# Nanobody variants against a bacterial plasmid stability protein

The target is a bacterial plasmid stability protein.

Target sequence: MKYLLDTNVISEIRKRNSNPRVLSYMRNIPIEDLFLSVVCIGEIAKGIEKLPLGKKKEELAYWLDSAVPEQFADCILPLDSECMQEWGRMCAKSKRTLPVLDSLIAATALVHRLILLTRNISDFEDIPGLSCISPWNGKH

Starting nanobody (VHH) sequence: EVQLVESGGGLVQPGGSLRLSCAASGFTFARIPFIGWVRRAPGKGEELVAYINLFENITDYADSVKGRFTISADISKNTAYLQMNSLRVEDTAVYYCAKGFSLISPDFDHWGQGTLVTVSS

Modelled complex:
Amino acid sequence: MKYLLDTNVISEIRKRNSNPRVLSYMRNIPIEDLFLSVVCIGEIAKGIEKLPLGKKKEELAYWLDSAVPEQFADCILPLDSECMQEWGRMCAKSKRTLPVLDSLIAATALVHRLILLTRNISDFEDIPGLSCISPWNGKH
Amino acid sequence: EVQLVESGGGLVQPGGSLRLSCAASGFTFARIPFIGWVRRAPGKGEELVAYINLFENITDYADSVKGRFTISADISKNTAYLQMNSLRVEDTAVYYCAKGFSLISPDFDHWGQGTLVTVSS
């Protein structure tokens, strides 16, 4: 099984007191089966920039600039032409206006046949063909 | 092919020191979430002695070795180390370097052949 991590999953596993259900779900997944979107990288970078100057901000910036690219390497997925074409088709078929960042993550998961791990399954349940699991409760 | 080769074991007196090395090939330490040292003493199960969580940049130790052992890694040499100070007879074991696979848990999937550490007078 191969998974695309939403930003809220990465944020959760870095907490000092992470939710035990999330840790239990993630424990046995090999890192080579975990993928990130460049959208997730951007959301994390934005969050770091909002932090006050200090040691925590510097440590997180180093982590994002060094540890994340090293750990995930070729598993950080771009928004290439194939992904953007899927995004366009998905948005045109949708009965609602899809939030841009969520729909880009969903299109990435569809193109690469990944299961999307996210806290907020309800944000994605109306997207045909997308498999979602919440590590908080294991629901699609 | 993933390989881990431990070295630096030997015979040492109580209170002495040893430095174990673990040379890795077939992968880079920068790309794995955990590096660990596990030991197996005669008649005992496996004990996780120390590990580095490379994703969060933290280390941890078994209570039996805290303050005496230090784990480190030199990413540029693709080598991990275990500095063992104030050695005791009960530290006698085969020591294995281990490669992690899980982003959040020190669970290991590859091990070296081990290096024997004997602590005796």

All structures and effects on binding are computational judgments of a modelled interface, not measurements.

(1) L103F has a predicted affinity far below that of the reference, the best design so far and here the starting one. In CDR3, the binder's Leu103 rests against target Ile13 and Leu34, whereas the phenylalanine variant cannot be placed reliably on the target. Both side chains are hydrophobic, so the difficulty probably lies in the size or shape of the ring.

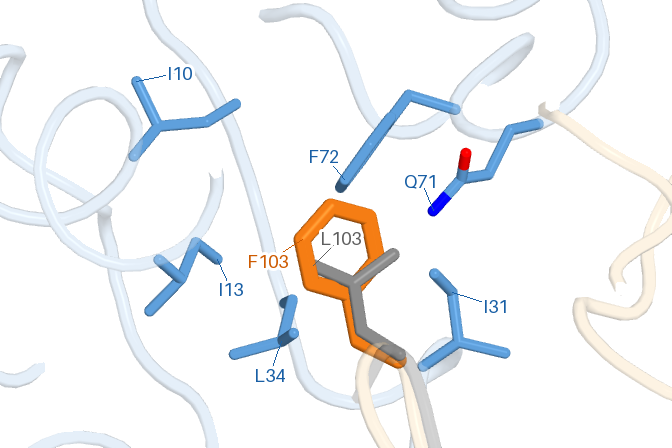
L103F near target Ile13, Ile31, Leu34 and Phe72, with the old side chain gray, the new one orange and target residues blue. Throughout, dashed lines are the polar contacts of just the one model drawn; the description keeps to bonds found in a majority of the models.

(2) Together, R31N and E56F are predicted to weaken binding severely. In the reference, Arg31 of CDR1 lies against target Ala73, and Glu56 of CDR2 only grazes target Ile13 and Arg14. The variant yields no dependable complex. Two charges disappear at once, and the loss cannot be assigned to either mutation.

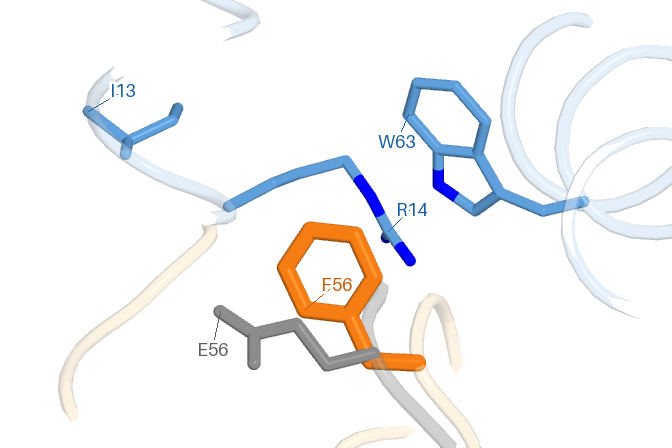
E56F overlaid on the reference pose, with target Ile13, Arg14 and Trp63.

(3) Carrying L54R, the binder is expected to attach more firmly. Its CDR2 residue Leu54 only brushes target Ala67 and Gln71, but the longer, positively charged arginine forms a salt bridge with target Glu70, the likely source of the gain. Binder Leu103 also picks up a contact with target Ile31. The variant becomes the reference.

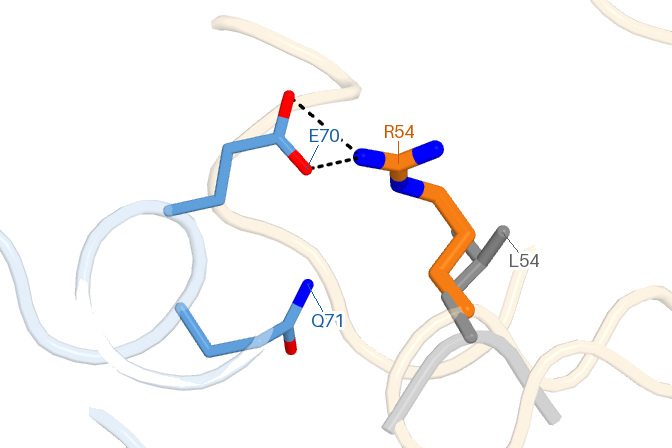
L54R beside target Glu70 and Gln71.

(4) F101K is computed to be highly unfavorable. The binder's Phe101, in CDR3, lies against the target loop at Asn28 and Pro30 and shares a main-chain hydrogen bond with target Ile31. With lysine, no credible binding mode emerges. A flexible, charged chain presumably cannot replace the flat face that an aromatic ring offers to proline.

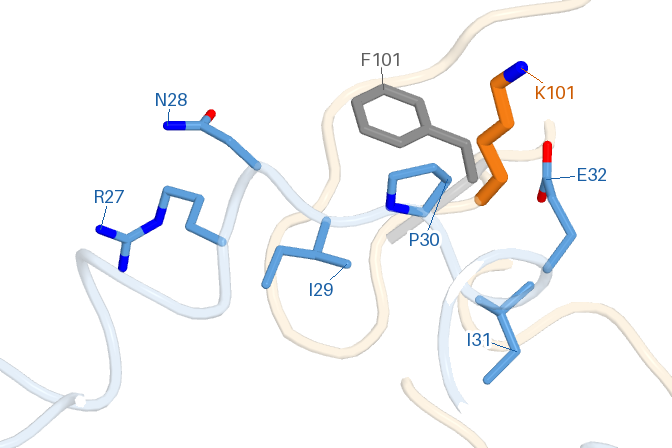
F101K with the target segment from Arg27 to Glu32.

(5) If E56D and I104L are applied, predicted binding falls sharply. Binder Glu56 is marginal to the interface, while Ile104 of CDR3 nestles among the helical target residues Ile13, Leu23, Met26 and Arg27. Although both mutations are conservative, the variant's placement becomes uncertain. Altered branching at position 104 is a plausible cause, but neither mutation is tested alone.

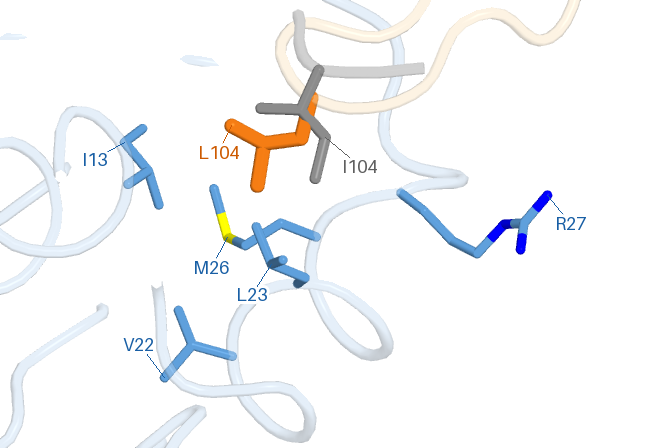
I104L among target Ile13, Leu23, Met26 and Arg27.

(6) With S105W, modelled affinity is greatly diminished. The reference's Ser105, in CDR3, both touches target Arg27 and hydrogen-bonds to it, and the tryptophan variant has no well-defined bound structure. The large indole may lack room beside the arginine, and it also removes a hydroxyl suited to this polar neighbor.

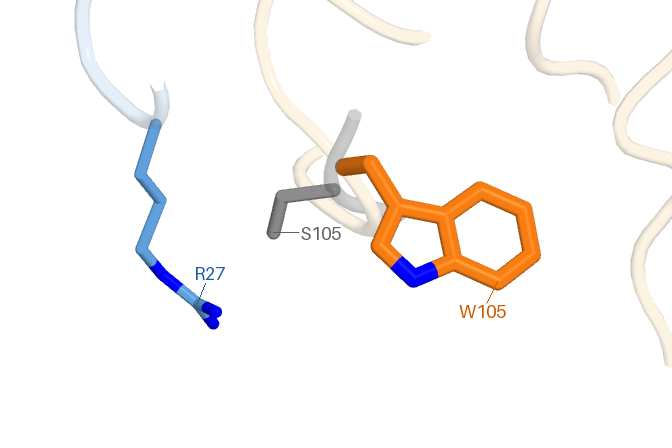
S105W overlaid on the reference pose, beside target Arg27.

(7) F101P is predicted to weaken binding greatly. The contacts of binder Phe101 with target Asn28, Pro30 and Ile31 give way to a complex too uncertain to interpret. Proline removes the aromatic ring, restricts the backbone and has no amide hydrogen to donate, any of which could upset the pairing with the target loop.

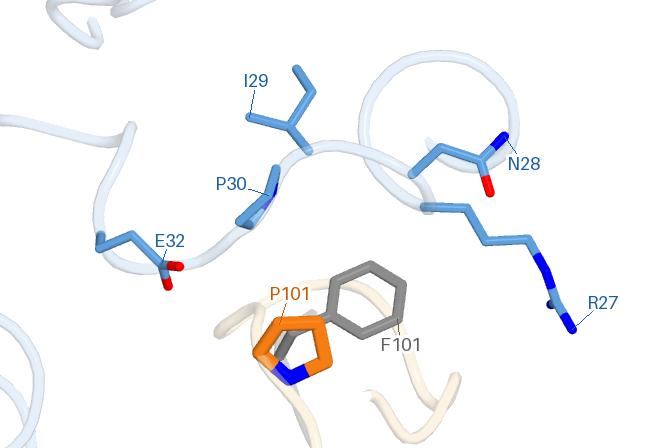
F101P overlaid on the reference pose, with target Asn28, Ile29 and Pro30.

(8) Carrying R31Y, the binder is expected to hold the target far less firmly. Its Arg31 contacts target Ala73, but with tyrosine there is no trustworthy pose to compare. That modest contact does not explain so large a loss, although the result agrees with trial 2, which also replaces this arginine.

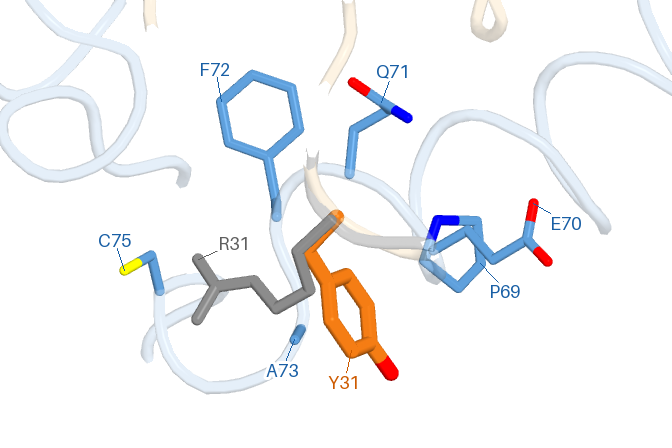
R31Y overlaid on the reference pose, near target Glu70, Gln71 and Ala73.

(9) I104V is computed to be favorable. The binder's valine meets the same target residues as isoleucine, namely Ile13, Leu23, Met26 and Arg27, so the contacts alone do not account for the gain. Valine keeps the β-branch with one carbon fewer and may fit a tight site more easily. The new reference carries L54R and I104V.

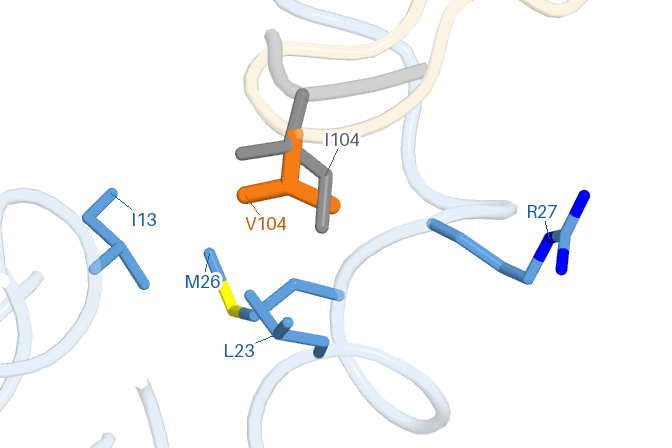
I104V among target Ile13, Leu23, Met26 and Arg27.

(10) If F101N and S105G are introduced, predicted binding drops steeply. Binder Asn101 keeps the main-chain bond to target Ile31 and adds a hydrogen bond to target Glu32, but gives up the packing against Asn28 and Pro30. Binder Gly105 trades packing against target Arg27 for a backbone hydrogen bond, and binder Ser102 gains a bond to the backbone of target Met26. Elsewhere, binder Arg31 loses its hold on target Gln71 and Ala73, and binder Asp107 its salt bridge with target Arg27. The new hydrogen bonds apparently cannot repay these combined losses.

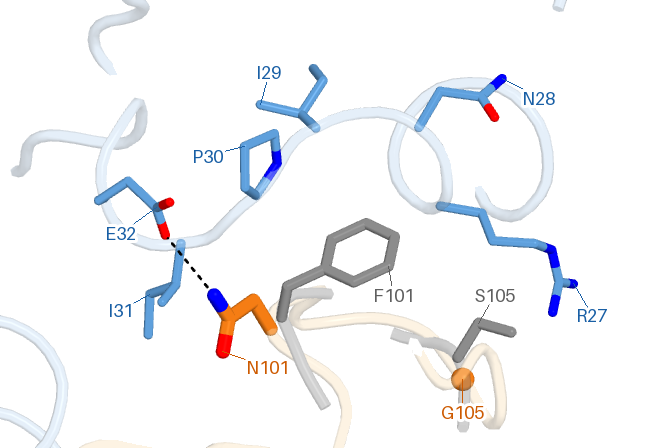
F101N and S105G with the target segment from Arg27 to Glu32.

(11) A30L roughly retains the predicted affinity of the reference. In CDR1, Ala30 only skims target Glu70 and Gln71, whereas Leu30 lies against Glu70 and makes a backbone hydrogen bond to Gln71. The closer contact brings no evident benefit, perhaps because this polar surface offers leucine little burial, and alanine is kept.

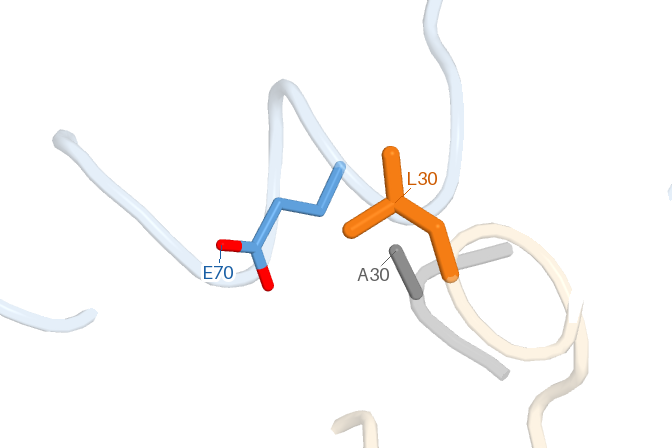
A30L beside target Glu70.

(12) I32A is predicted to leave binding essentially unchanged. The binder's Ile32, in CDR1, makes only glancing contact with target Gln71. Alanine forms a backbone hydrogen bond to that residue, while binder Leu103 loses touch with target Ile31. The binder's isoleucine side chain seems to contribute little, but the mutation is not carried forward.

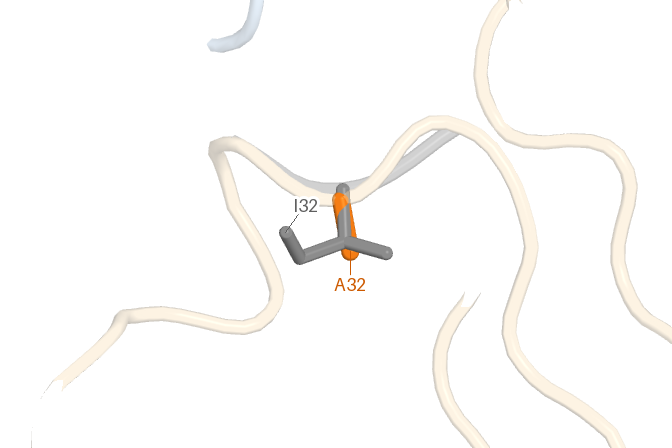
I32A, with no target residue near enough to be drawn.

(13) Carrying V104N, the binder is expected to attach much less firmly. Its Val104 sits among target Ile13, Leu23, Met26 and Arg27, and the asparagine variant finds no convincing position. The two side chains are similar in size, which points to the cost of burying a polar amide in largely hydrophobic surroundings.

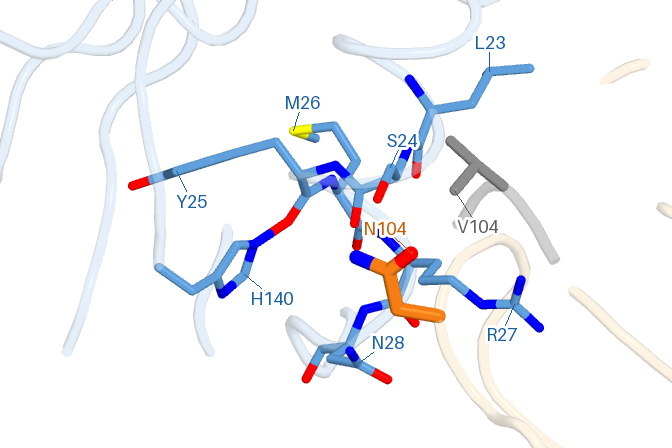
V104N overlaid on the reference pose, near target Leu23, Met26 and Arg27.

(14) S102Y is modelled as strongly unfavorable. In CDR3, Ser102 hydrogen-bonds to the backbone of target Arg27, and with tyrosine the binding geometry is unresolved. Tyrosine also has a hydroxyl, but holds it beyond a bulky ring, probably too far out to serve where the chains approach so closely.

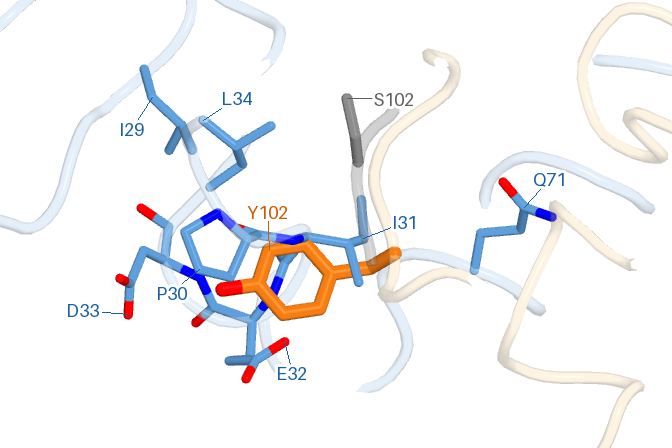
S102Y overlaid on the reference pose, near target Ile29 to Leu34 and Gln71.

(15) If F55P and L103F are applied, predicted binding declines greatly. In CDR2, Phe55 contacts target Ile13, Trp63, Gln71 and Phe72 and makes backbone hydrogen bonds to target Arg14 and Trp63; proline keeps only the Gln71 contact. Binder Arg31 also loses its bond to the Gln71 backbone. Binder Phe103 adds target Phe72 to leucine's partners, and binder Glu56 gains a salt bridge with target Arg14, yet these do not compensate. Losing the Phe55 ring is plausibly costly, but L103F is damaging alone in trial 1, so both may contribute.

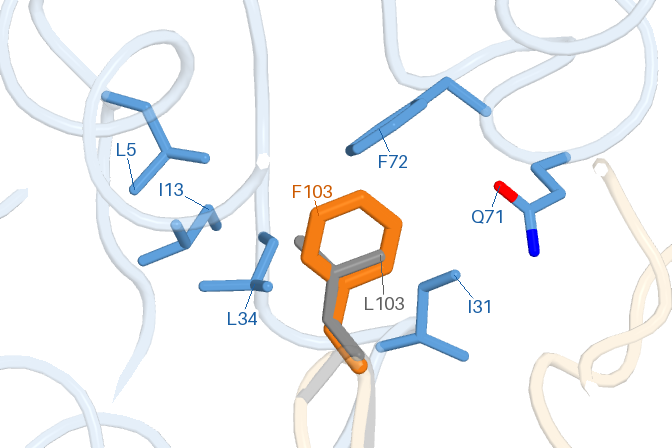
L103F among target Ile13, Ile31, Leu34 and Phe72.

(16) With F101W, computed affinity is far below that of the reference. Binder Trp101 preserves the packing against target Asn28 and Pro30 and the main-chain bond to target Ile31, and also reaches target Arg27 and Ile29. These contacts do not explain the loss. Taken with the other replacements here, the result suggests a preference for phenylalanine's particular size and shape.

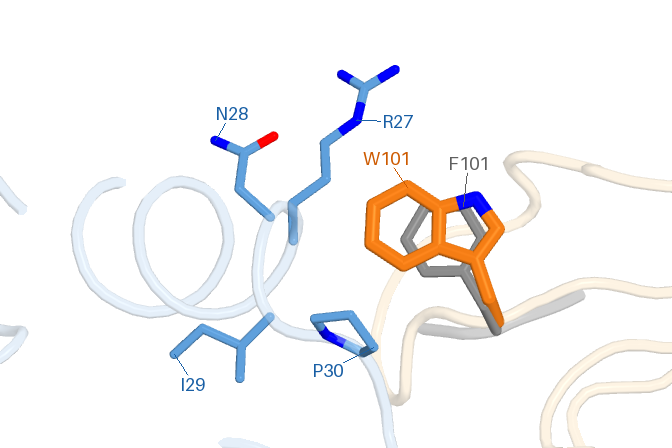
F101W with target Arg27, Asn28, Ile29 and Pro30.

(17) Together, I32R and N57F are predicted to strengthen binding. Where binder Ile32 hardly reaches target Gln71, Arg32 forms a salt bridge with target Glu32. In CDR2, Asn57 has no lasting contact, whereas Phe57 settles against the helical target residues Tyr62, Trp63 and Ala67. Binder Ala30 and Pro33 gain contacts with target Gln71, binder Phe55 exchanges target Ile13 for Val68, and binder Arg31 releases target Gln71 and Ala73. Charge pairing and aromatic packing are both plausible benefits, though their shares cannot be separated. Both mutations join the reference.

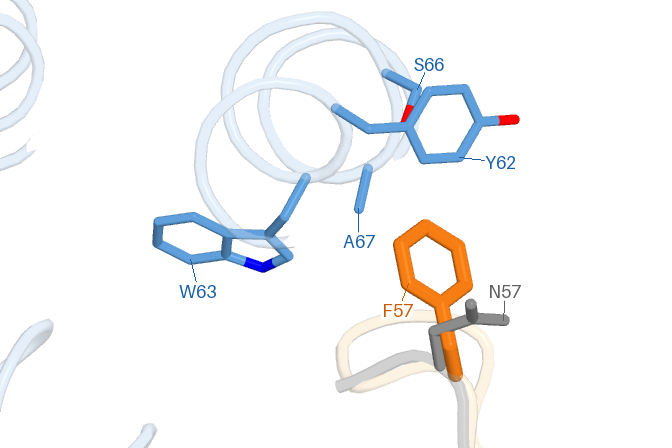
N57F beside target Tyr62, Trp63, Ser66 and Ala67.

(18) The pair S102R and V104F is computed to be highly unfavorable. In the reference, Ser102 bonds to the backbone of target Arg27 and Val104 fits among target Ile13, Leu23, Met26 and Arg27; the variant gives no reliable complex. Crowding is a reasonable inference, since both side chains grow considerably, but either mutation could be responsible.

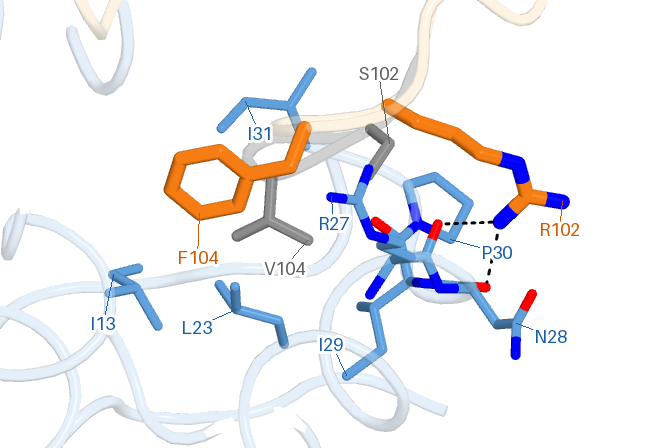
S102R and V104F near target Ile13, Leu23 and Arg27 to Ile31.

The best design overall is that of trial 17, which carries I32R, L54R, N57F and I104V. Its interface is modelled with confidence, and it is predicted to bind far better than the starting nanobody.

Final sequence: EVQLVESGGGLVQPGGSLRLSCAASGFTFARRPFIGWVRRAPGKGEELVAYINRFEFITDYADSVKGRFTISADISKNTAYLQMNSLRVEDTAVYYCAKGFSLVSPDFDHWGQGTLVTVSS

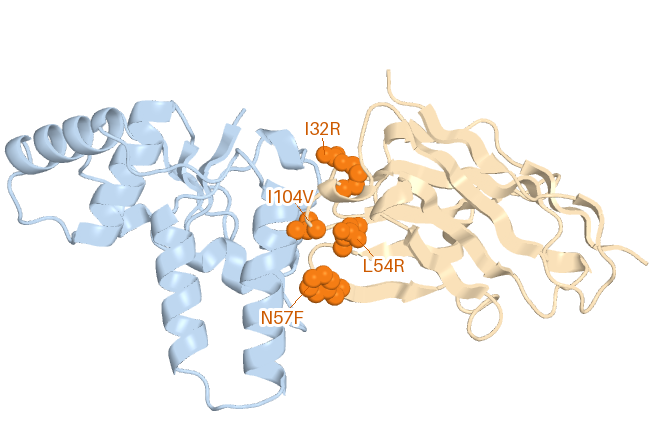
The whole final complex, with the target pale blue, the binder pale orange and side chains that differ from the start as orange spheres.

The predictions favor a binder whose CDR3 fits closely against the target surface formed by Ile13 and the stretch from Leu23 to Leu34. On the binder, this means phenylalanine at 101 against target Asn28 and Pro30, leucine at 103 among target Ile13, Ile31, Leu34 and Phe72, and a small β-branched hydrophobic residue at 104, where valine outranks isoleucine. Small polar serines at 102 and 105 join Asp107 in engaging target Arg27.

In CDR2, the favored design places the aromatic Phe55 and Phe57 around target Trp63. Binder arginines at 54 and 32 pair with target Glu70 and Glu32 respectively, although the benefit of Arg32 and Phe57 is seen only jointly. Binder Arg31 is best retained, while position 30 accepts alanine or leucine.

The predictions disfavor added bulk at binder positions 101 to 105, polar or charged replacements at 101 and 104, and variants that put proline in place of an interface phenylalanine. Extra contacts are not sufficient in themselves. The modelled gains come from a slight trimming within CDR3 and from giving loosely engaged CDR1 and CDR2 positions side chains that complement the nearby acidic or aromatic target surface.